The target is a DUF2849 domain-containing protein from Albimonas, possibly just one domain of it, and the binder is an antibody Fv.

Target sequence: MAKTFKPVVLTANALEGGEAVWWTGAGWSPRFAEACPARSDDEARMFETLGMAPLFERMVVGPYLAEVEMTEQGLVPGSRREAIRADAAPTFDYLVGAGAREKAA

Starting binder: VH: QVQLVQSGAEVKKPGSSVKVSCKASGYTSKHYLLEWVRQAPGQGLEWMGIILGNGIILDYNQRFKGRVTITADESTSTAYMELSSLRSEDTAVYYCARHNFESFFYIDLWGQGTLVTVSS VL: DIVMTQTPLSLSVTPGQPASISCRSSQSLLLRSGKTQLHWYLQKPGQSPQLLIYELSNRASGVPDRFSGSGSGTDFTLKISRVEAEDVGVYYCMQLIELPLTFGQGTKLEIK

Computed backbone of the complex, before any changes:
């Protein structure tokens, strides 16, 4: 089965907090823009293996490769689901606002 | 037949640097994660740092902070460890080692070791 | 850093007799997956270390079944049911749950 290569990033959810995080090449970041893209099948396999490393089981859950597009302006998520995950940065502030509404209700 | 072949022994003066190479040979396409471990004469094993085969560094042992640089060259399947500002305490055998690609990061292959002697 | 402490540091054994080496970690090495990231290496005289036991109790390829590993989240034991001359060397435990990777001090096994 031949695969057409598309750039991918390694992503997971933080074990504490549950927020989406991306492998930067040096650590896990909640900012999608800092993600390190794998640009070949070999790099993608390395990232997939890296995501399963025992070193990370205390840091993240559910690691997987997500497709991205590489543009002049940087990385763009390759699907709507991933775009929603990448836009989560102000979610805590929004949830705090929702929590304030919740108390008023 | 898969091997990690390291560069030869070196004698260095205090204050200089040494760069040790580690070349993967044989069926090495699965060789994605390398690390460096050293062993001073009569002493145990000391981890120095770990790198992905594409050159992305994961971490260095903080004990060597600022003195160790680990790099990799994908085109030649060769990793390098450079230790600067050498001291007599840096006299050791330096090993490169590989994590098994399919077995979740335990070391399953070691290079033959490179003796670095630091003496005035 | 996770500290790995081996006992004894030296062991002299009559051939055919059992040997036991302890390793203790300063933190649990048990992952949520149920795997324990404790590994054992043997360094024979004049050689590089070689993998003996991985993930607590699994023997590496070619390792005789007289070697066995066991333990809990912080206390681990390597056993050799019948020591042979080829078993001489230094045994190291190692943790692979967080960086920096750390080894025990080593246990030197000698005959007699």
């Amino acid at each position: 089965m031949a695969k057409t290569f598309k750039p991918v990033v390694l992503t997971a959810n933080a074990l504490e907090g549950g927020e989406a995080v991306w492998w930067t090449g040096a650590g896990w970041s909640p900012r999608f823009a800092e993600a390190c893209p794998a640009r070949s099948d070999d790099e993608a396999r390395m990232f997939e293996t890296l995501g399963m490393a025992p070193l990370f089981e205390r840091m993240v859950v559910g690691p997987y490769l997500a497709e991205v597009e590489m543009t002049e302006q940087g990385l763009v998520p390759g699907s709507r689901r991933e775009a929603i995950r990448a836009d989560a940065a102000p979610t805590f502030d929004y949830l705090v606002g929702a929590g304030a509404r919740e108390k008023a209700a | 037949q898969v091997q990690l072949v390291q560069s030869g022994a070196e004698v260095k003066k205090p204050g200089s640097s040494v760069k040790v190479s580690c070349k993967a040979s044989g069926y090495t396409s699965k060789h994605y994660l390398l690390e460096w471990v050293r062993q001073a004469p009569g002493q145990g094993l000391e981890w120095m740092g770990i790198i992905l085969g594409n050159g992305i560094i994961l971490d260095y042992n903080q004990r060597f902070k600022g003195r160790v640089t680990i790099t990799a060259d994908e085109s030649t399947s060769t990793a390098y460890m450079e230790l600067s500002s050498l001291r007599s305490e840096d006299t050791a055998v330096y090993y490169c080692a590989r994590h098994n690609f399919e077995s979740f990061f335990y070391i399953d292959l070691w290079g033959q070791g490179t003796l670095v002697t630091v003496s005035s | 850093d996770i500290v790995m402490t081996q006992t004894p540091l030296s062991l002299s054994v009559t051939p055919g007799q059992p040997a036991s080496i302890s390793c203790r970690s300063s933190q649990s090495l048990l992952l949520r997956s149920g795997k324990t990231q404790l590994h054992w290496y043997l360094q024979k005289p004049g050689q590089s270390p070689q993998l003996l036991i991985y993930e607590l109790s699994n023997r590496a390829s070619g390792v005789p079944d007289r070697f066995s590993g066991s333990g809990s989240g912080t206390d681990f034991t390597l056993k050799i049911s019948r020591v042979e001359a080829e078993d001489v060397g230094v045994y190291y435990c190692m943790q692979l749950i967080e960086l920096p990777l750390t080894f025990g001090q080593g246990t030197k096994l000698e005959i007699k």

The site is largely helical, running from acidic D42 and E43 across hydrophobic M46, L50 and P54 to charged E57 and R58. Numbering is sequential along each chain. Every structure and effect on binding here comes from computation rather than experiment.

## Variant 1

Problem: What does heavy-chain F101P do in CDR-H3?

Solution: It is predicted to diminish binding. Phenylalanine rests against target T49, whereas the proline variant cannot be placed reliably, leaving the cause uncertain. The starting design stays.

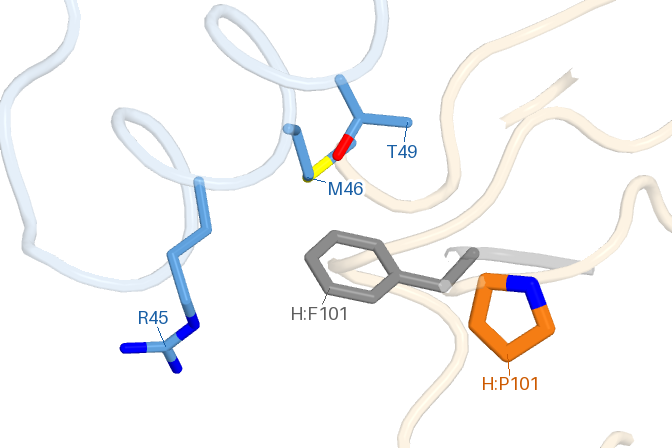
Heavy-chain F101P is overlaid on the earlier pose, with the old side chain gray, the new orange, and target R45, M46 and T49 blue. Each close-up shows one of several predicted models, with close polar atoms joined by dashes; only those that persist from model to model count as bonds in the text.

## Variant 2

Problem: How does heavy-chain I57D fare in CDR-H2?

Solution: Predicted binding is weaker. Isoleucine only grazes target G25 and A26. Aspartate's charge may disturb the loop, but no dependable complex emerges to show this.

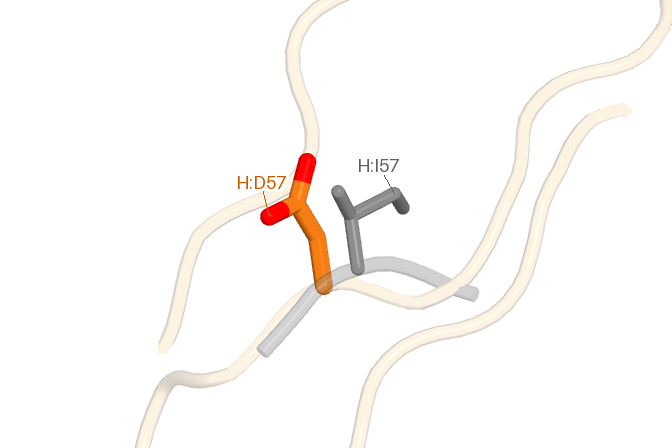
Heavy-chain I57D is overlaid on the earlier pose, with no target residue close enough to draw.

## Variant 3

Problem: What follows from light-chain R32T/S33H/I97G in CDR-L1 and CDR-L3?

Solution: The result is a predicted loss. Beforehand, light-chain R32 and S33 skim target E57, and light-chain I97 lies against target R58. Glycine removes that last side chain, but the variant's placement is uncertain and no mutation can be blamed alone.

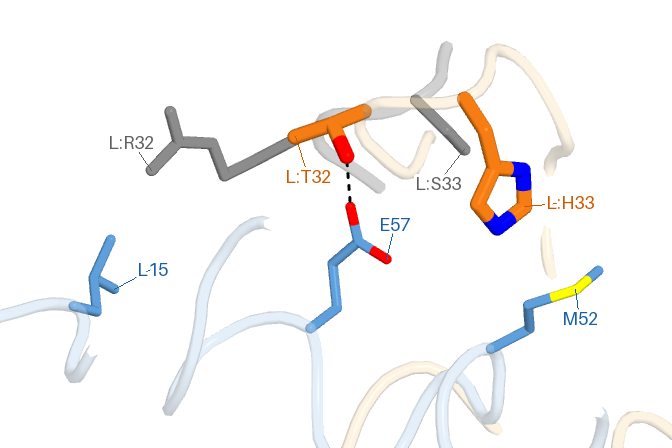
Light-chain R32T/S33H appears with target L15, M52 and E57.

## Variant 4

Problem: What about heavy-chain G53W in CDR-H2?

Solution: It is predicted to be harmful. Glycine brushes target M46, and tryptophan yields no trustworthy arrangement, perhaps because its bulk does not fit.

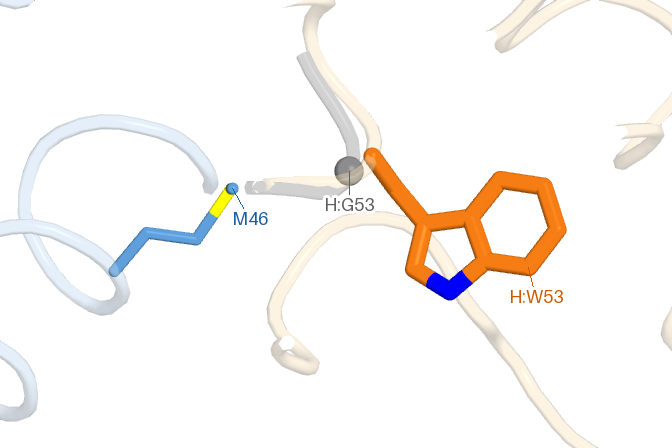
Heavy-chain G53W is overlaid on the earlier pose beside target M46.

## Variant 5

Problem: Does light-chain Q37N in CDR-L1 matter?

Solution: Predicted binding is about the same. The shorter amide withdraws from target P54, and contacts with target M52 and L55 disappear. Light-chain R32 may compensate by hydrogen-bonding to the backbone of target E57. The starting design stays.

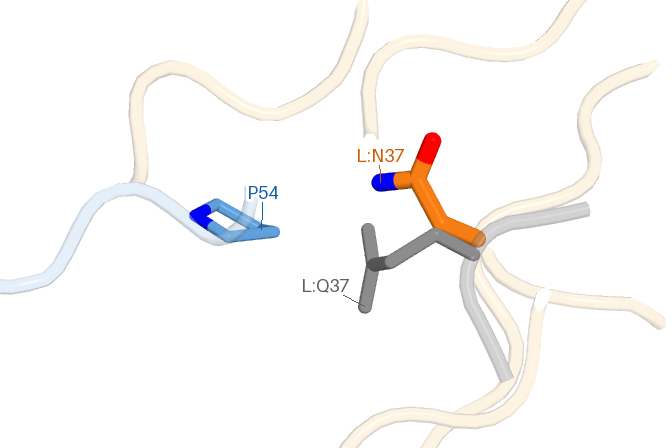
Light-chain Q37N appears beside target P54.

## Variant 6

Problem: What does heavy-chain I56N/I57V do in CDR-H2?

Solution: The pair is predicted to boost binding and is carried forward. Asparagine keeps isoleucine's contact with target G25 but loses target F47, while valine stays peripheral, near target A26. Light-chain R32 settles against target E57. A polar and a smaller side chain may suit this edge, though their effects cannot be separated.

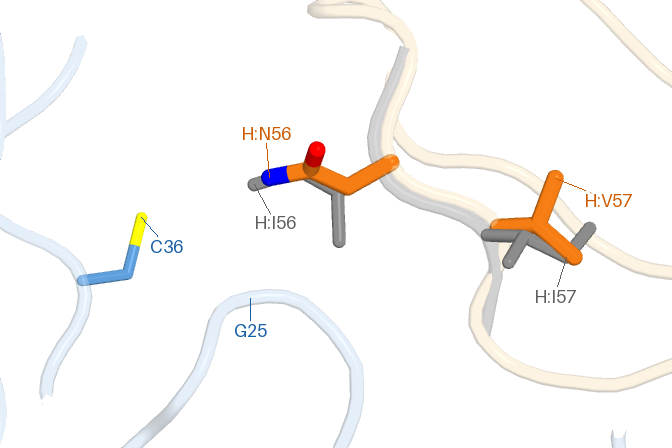
Heavy-chain I56N/I57V appears with target G25 and C36, the old binder overlaid on the new pose.

## Variant 7

Problem: How does heavy-chain L58Y fare in CDR-H2?

Solution: Predicted binding is weaker than for the best design so far. Tyrosine keeps leucine's contact with target W23 and adds target F56, so the contacts do not explain the loss. Leucine stays.

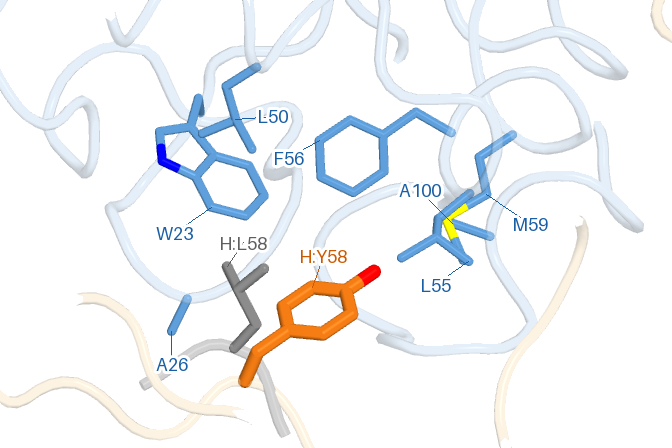
Heavy-chain L58Y appears among target residues including W23, L50 and F56.

## Variant 8

Problem: What follows from heavy-chain H31T in CDR-H1?

Solution: It is predicted to be harmless, but is not kept. Threonine gives up histidine's contact with target D42, and heavy-chain F101 leaves target T49, suggesting that neither contact is essential here.

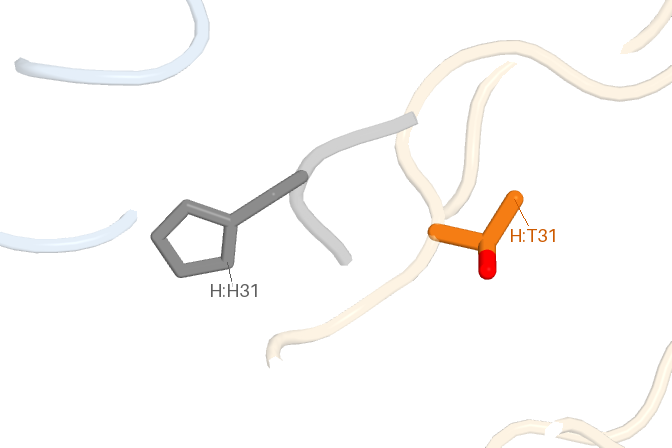
Heavy-chain H31T appears without nearby target residues, the old binder overlaid on the new pose.

## Variant 9

Problem: What about heavy-chain G53S in CDR-H2?

Solution: It brings a predicted gain and is kept. Glycine has no consistent contact in this background, while serine brushes target M46. Heavy-chain H31 also reaches M46, and heavy-chain F104 engages target T49 and L50 as heavy-chain F105 releases T49. Unlike tryptophan, small serine may help its neighbors settle.

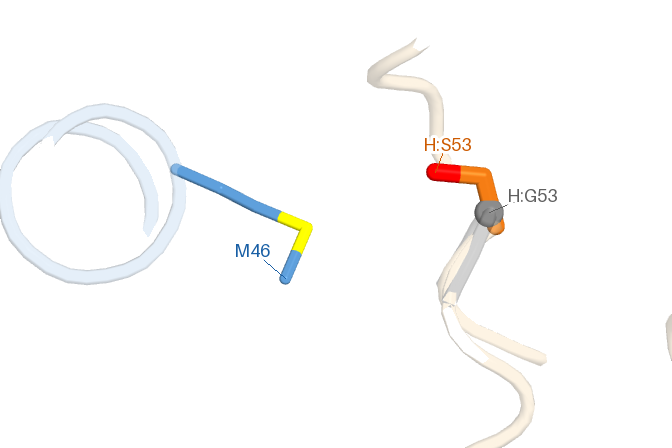
Heavy-chain G53S appears beside target M46.

## Variant 10

Problem: What does heavy-chain F105S do in CDR-H3?

Solution: Predicted binding is stronger, and serine is carried forward. Both side chains meet target P54, but heavy-chain F104 now also reaches target M46. Removing one ring may let the adjacent ring fit the hydrophobic surface better.

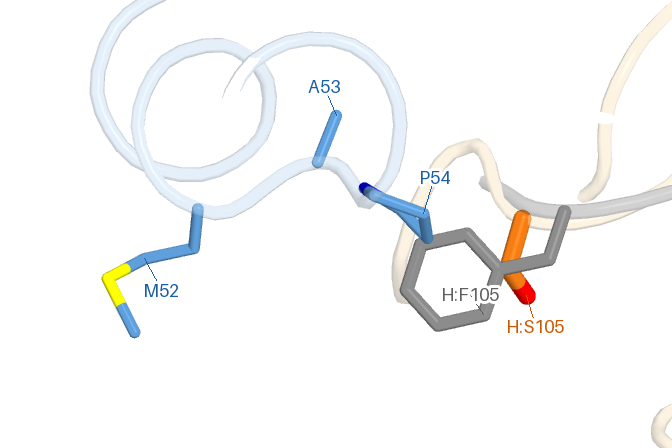
Heavy-chain F105S appears with target M52, A53 and P54.

## Variant 11

Problem: How does light-chain Q27M/L31G/I97L fare in CDR-L1 and CDR-L3?

Solution: Predicted binding hardly changes, and the set is not kept. Methionine forfeits glutamine's hydrogen bond to target R58, and glycine loses close contact with target P54 and E57. In possible compensation, light-chain L97 adds P54, while light-chain S28 and R32 gain hydrogen bonds to target R58 and V60, respectively.

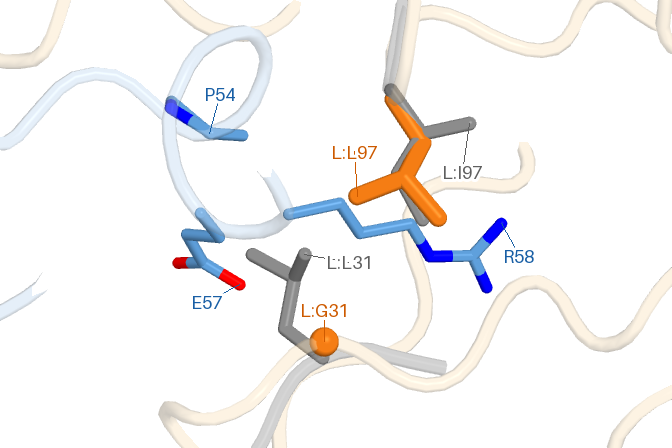
Light-chain L31G/I97L appears with target P54, E57 and R58.

## Variant 12

Problem: What follows from heavy-chain S29L/H31F/N56K in CDR-H1 and CDR-H2?

Solution: The set is predicted to diminish binding and is dropped. Heavy-chain position 29 remains uninvolved, and lysine keeps asparagine's contact with target G25. Phenylalanine still meets target D42, E43 and M46 but cannot make histidine's hydrogen bond to the E43 backbone. That may contribute, though no mutation is isolated.

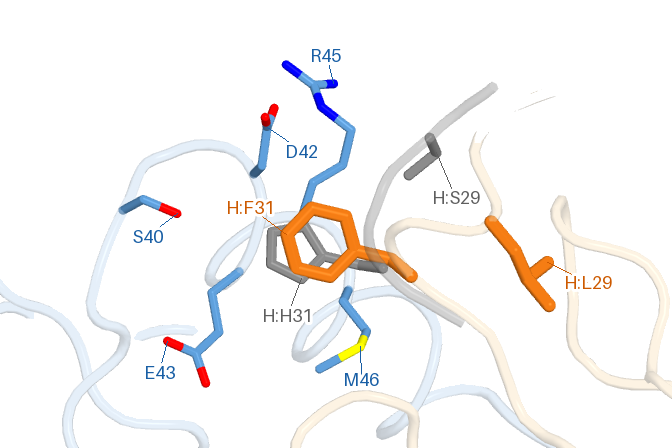
Heavy-chain S29L/H31F appears with target residues including D42, E43 and M46.

## Variant 13

Problem: What about heavy-chain L52F in CDR-H2?

Solution: A predicted loss results, so leucine stays. Both residues cover target M46 and L50. Although hydrogen bonds form elsewhere, heavy-chain N54 loses its hydrogen bond to target E43 and its contact with M46, suggesting that the larger ring displaces it.

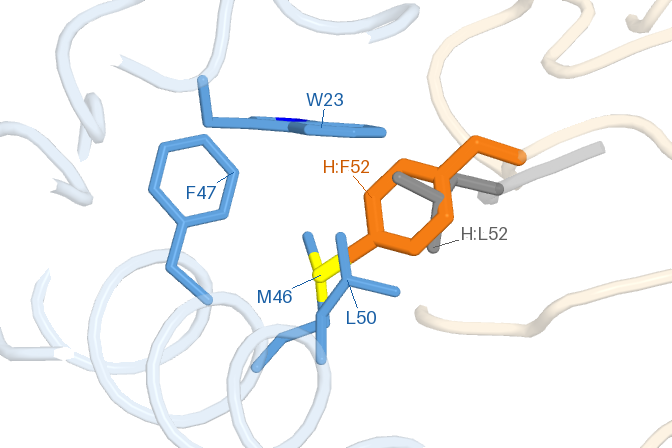
Heavy-chain L52F appears with target W23, M46, F47 and L50.

## Variant 14

Problem: Does heavy-chain F104Y in CDR-H3 matter?

Solution: It is predicted to be harmless. Tyrosine retains target T49 and L50 but loses target M46. Its hydroxyl offers no apparent advantage, and phenylalanine stays.

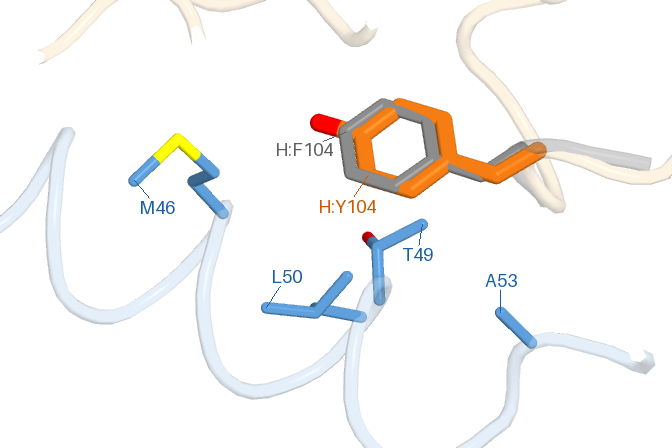
Heavy-chain F104Y appears with target M46, T49, L50 and A53.

## Variant 15

Problem: What does heavy-chain H31F/Y32R/F101P do in CDR-H1 and CDR-H3?

Solution: The combination is predicted to be helpful and becomes the best design so far. Where tyrosine grazes target M46, arginine lies against it and forms a salt bridge with target D42, despite positive target R45 nearby. The new phenylalanine abandons histidine's contacts, proline keeps a faint touch on target T49, and heavy-chain F104 adds target A53.

Charge pairing is a plausible but unisolated contributor. H31F and F101P both occur in earlier losing variants, so context seems to matter.

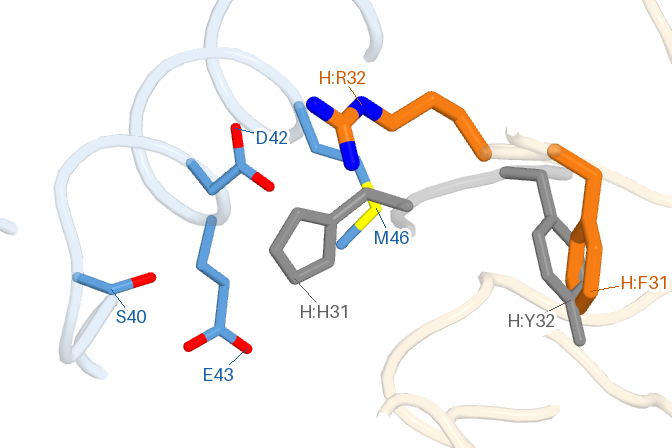
Heavy-chain H31F/Y32R appears with target S40, D42, E43 and M46.

## Variant 16

Problem: How does heavy-chain S105R fare with light-chain E98L/L99M, in the two CDR3 loops?

Solution: Predicted binding is about level, and the set is not kept. Arginine preserves serine's contact with target P54, leucine loses glutamate's salt bridge to target R58, and methionine loosens contact with target L55. The bridge to target D42 also disappears. The contacts do not explain why this costs so little.

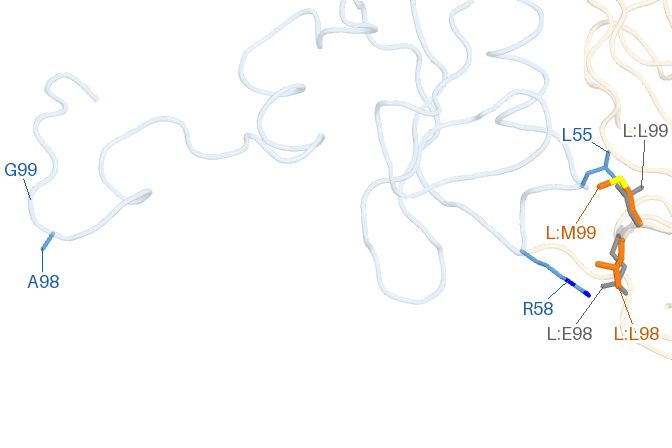
Light-chain E98L/L99M appears with target L55, R58, A98 and G99.

## Variant 17

Problem: What follows from heavy-chain S103F in CDR-H3?

Solution: Predicted binding is essentially unchanged, and serine stays. Either residue only skims target T49, A53 and P54. Light-chain L96 gains target L55, while heavy-chain R32 trades its salt bridge for a hydrogen bond to the backbone of target R45 and escapes that residue's charge. These shifts may cancel.

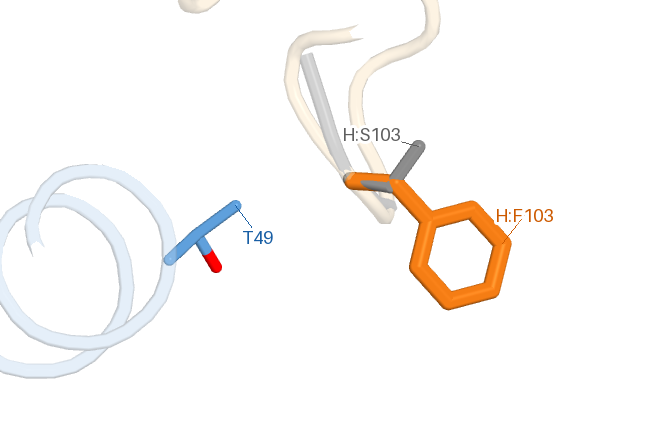
Heavy-chain S103F appears beside target T49.

## What the predictions favor

The best design carries heavy-chain H31F/Y32R/G53S/I56N/I57V/F101P/F105S. Its interface is confidently modelled, and its predicted binding is far stronger than the starting design's.

Final binder: VH: QVQLVQSGAEVKKPGSSVKVSCKASGYTSKFRLLEWVRQAPGQGLEWMGIILSNGNVLDYNQRFKGRVTITADESTSTAYMELSSLRSEDTAVYYCARHNPESFSYIDLWGQGTLVTVSS VL: DIVMTQTPLSLSVTPGQPASISCRSSQSLLLRSGKTQLHWYLQKPGQSPQLLIYELSNRASGVPDRFSGSGSGTDFTLKISRVEAEDVGVYYCMQLIELPLTFGQGTKLEIK

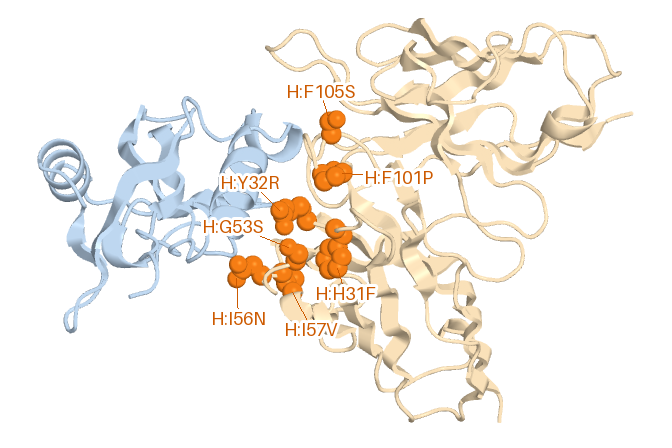
The final complex shows the target pale blue, the binder pale orange and the mutated side chains as orange spheres.

The predictions favor a hydrophobic center: heavy-chain L52 over target M46 and L50, heavy-chain L58 against target W23, and an aromatic ring at heavy-chain 104 over target T49 and L50. Serine suits heavy-chain 53 and 105.

At the acidic end, heavy-chain K30 and R32 pair with target D42, and heavy-chain N54 hydrogen-bonds to target E43. At the other end, light-chain L31, I97 and L99 offer nonpolar surfaces to target P54, R58 and L55, while light-chain Q27 and E98 give R58 polar partners. Some of these polar links can be traded at little predicted cost.

The predictions disfavor the larger aromatics tried at heavy-chain 52, 53 and 58, and aspartate at heavy-chain 57.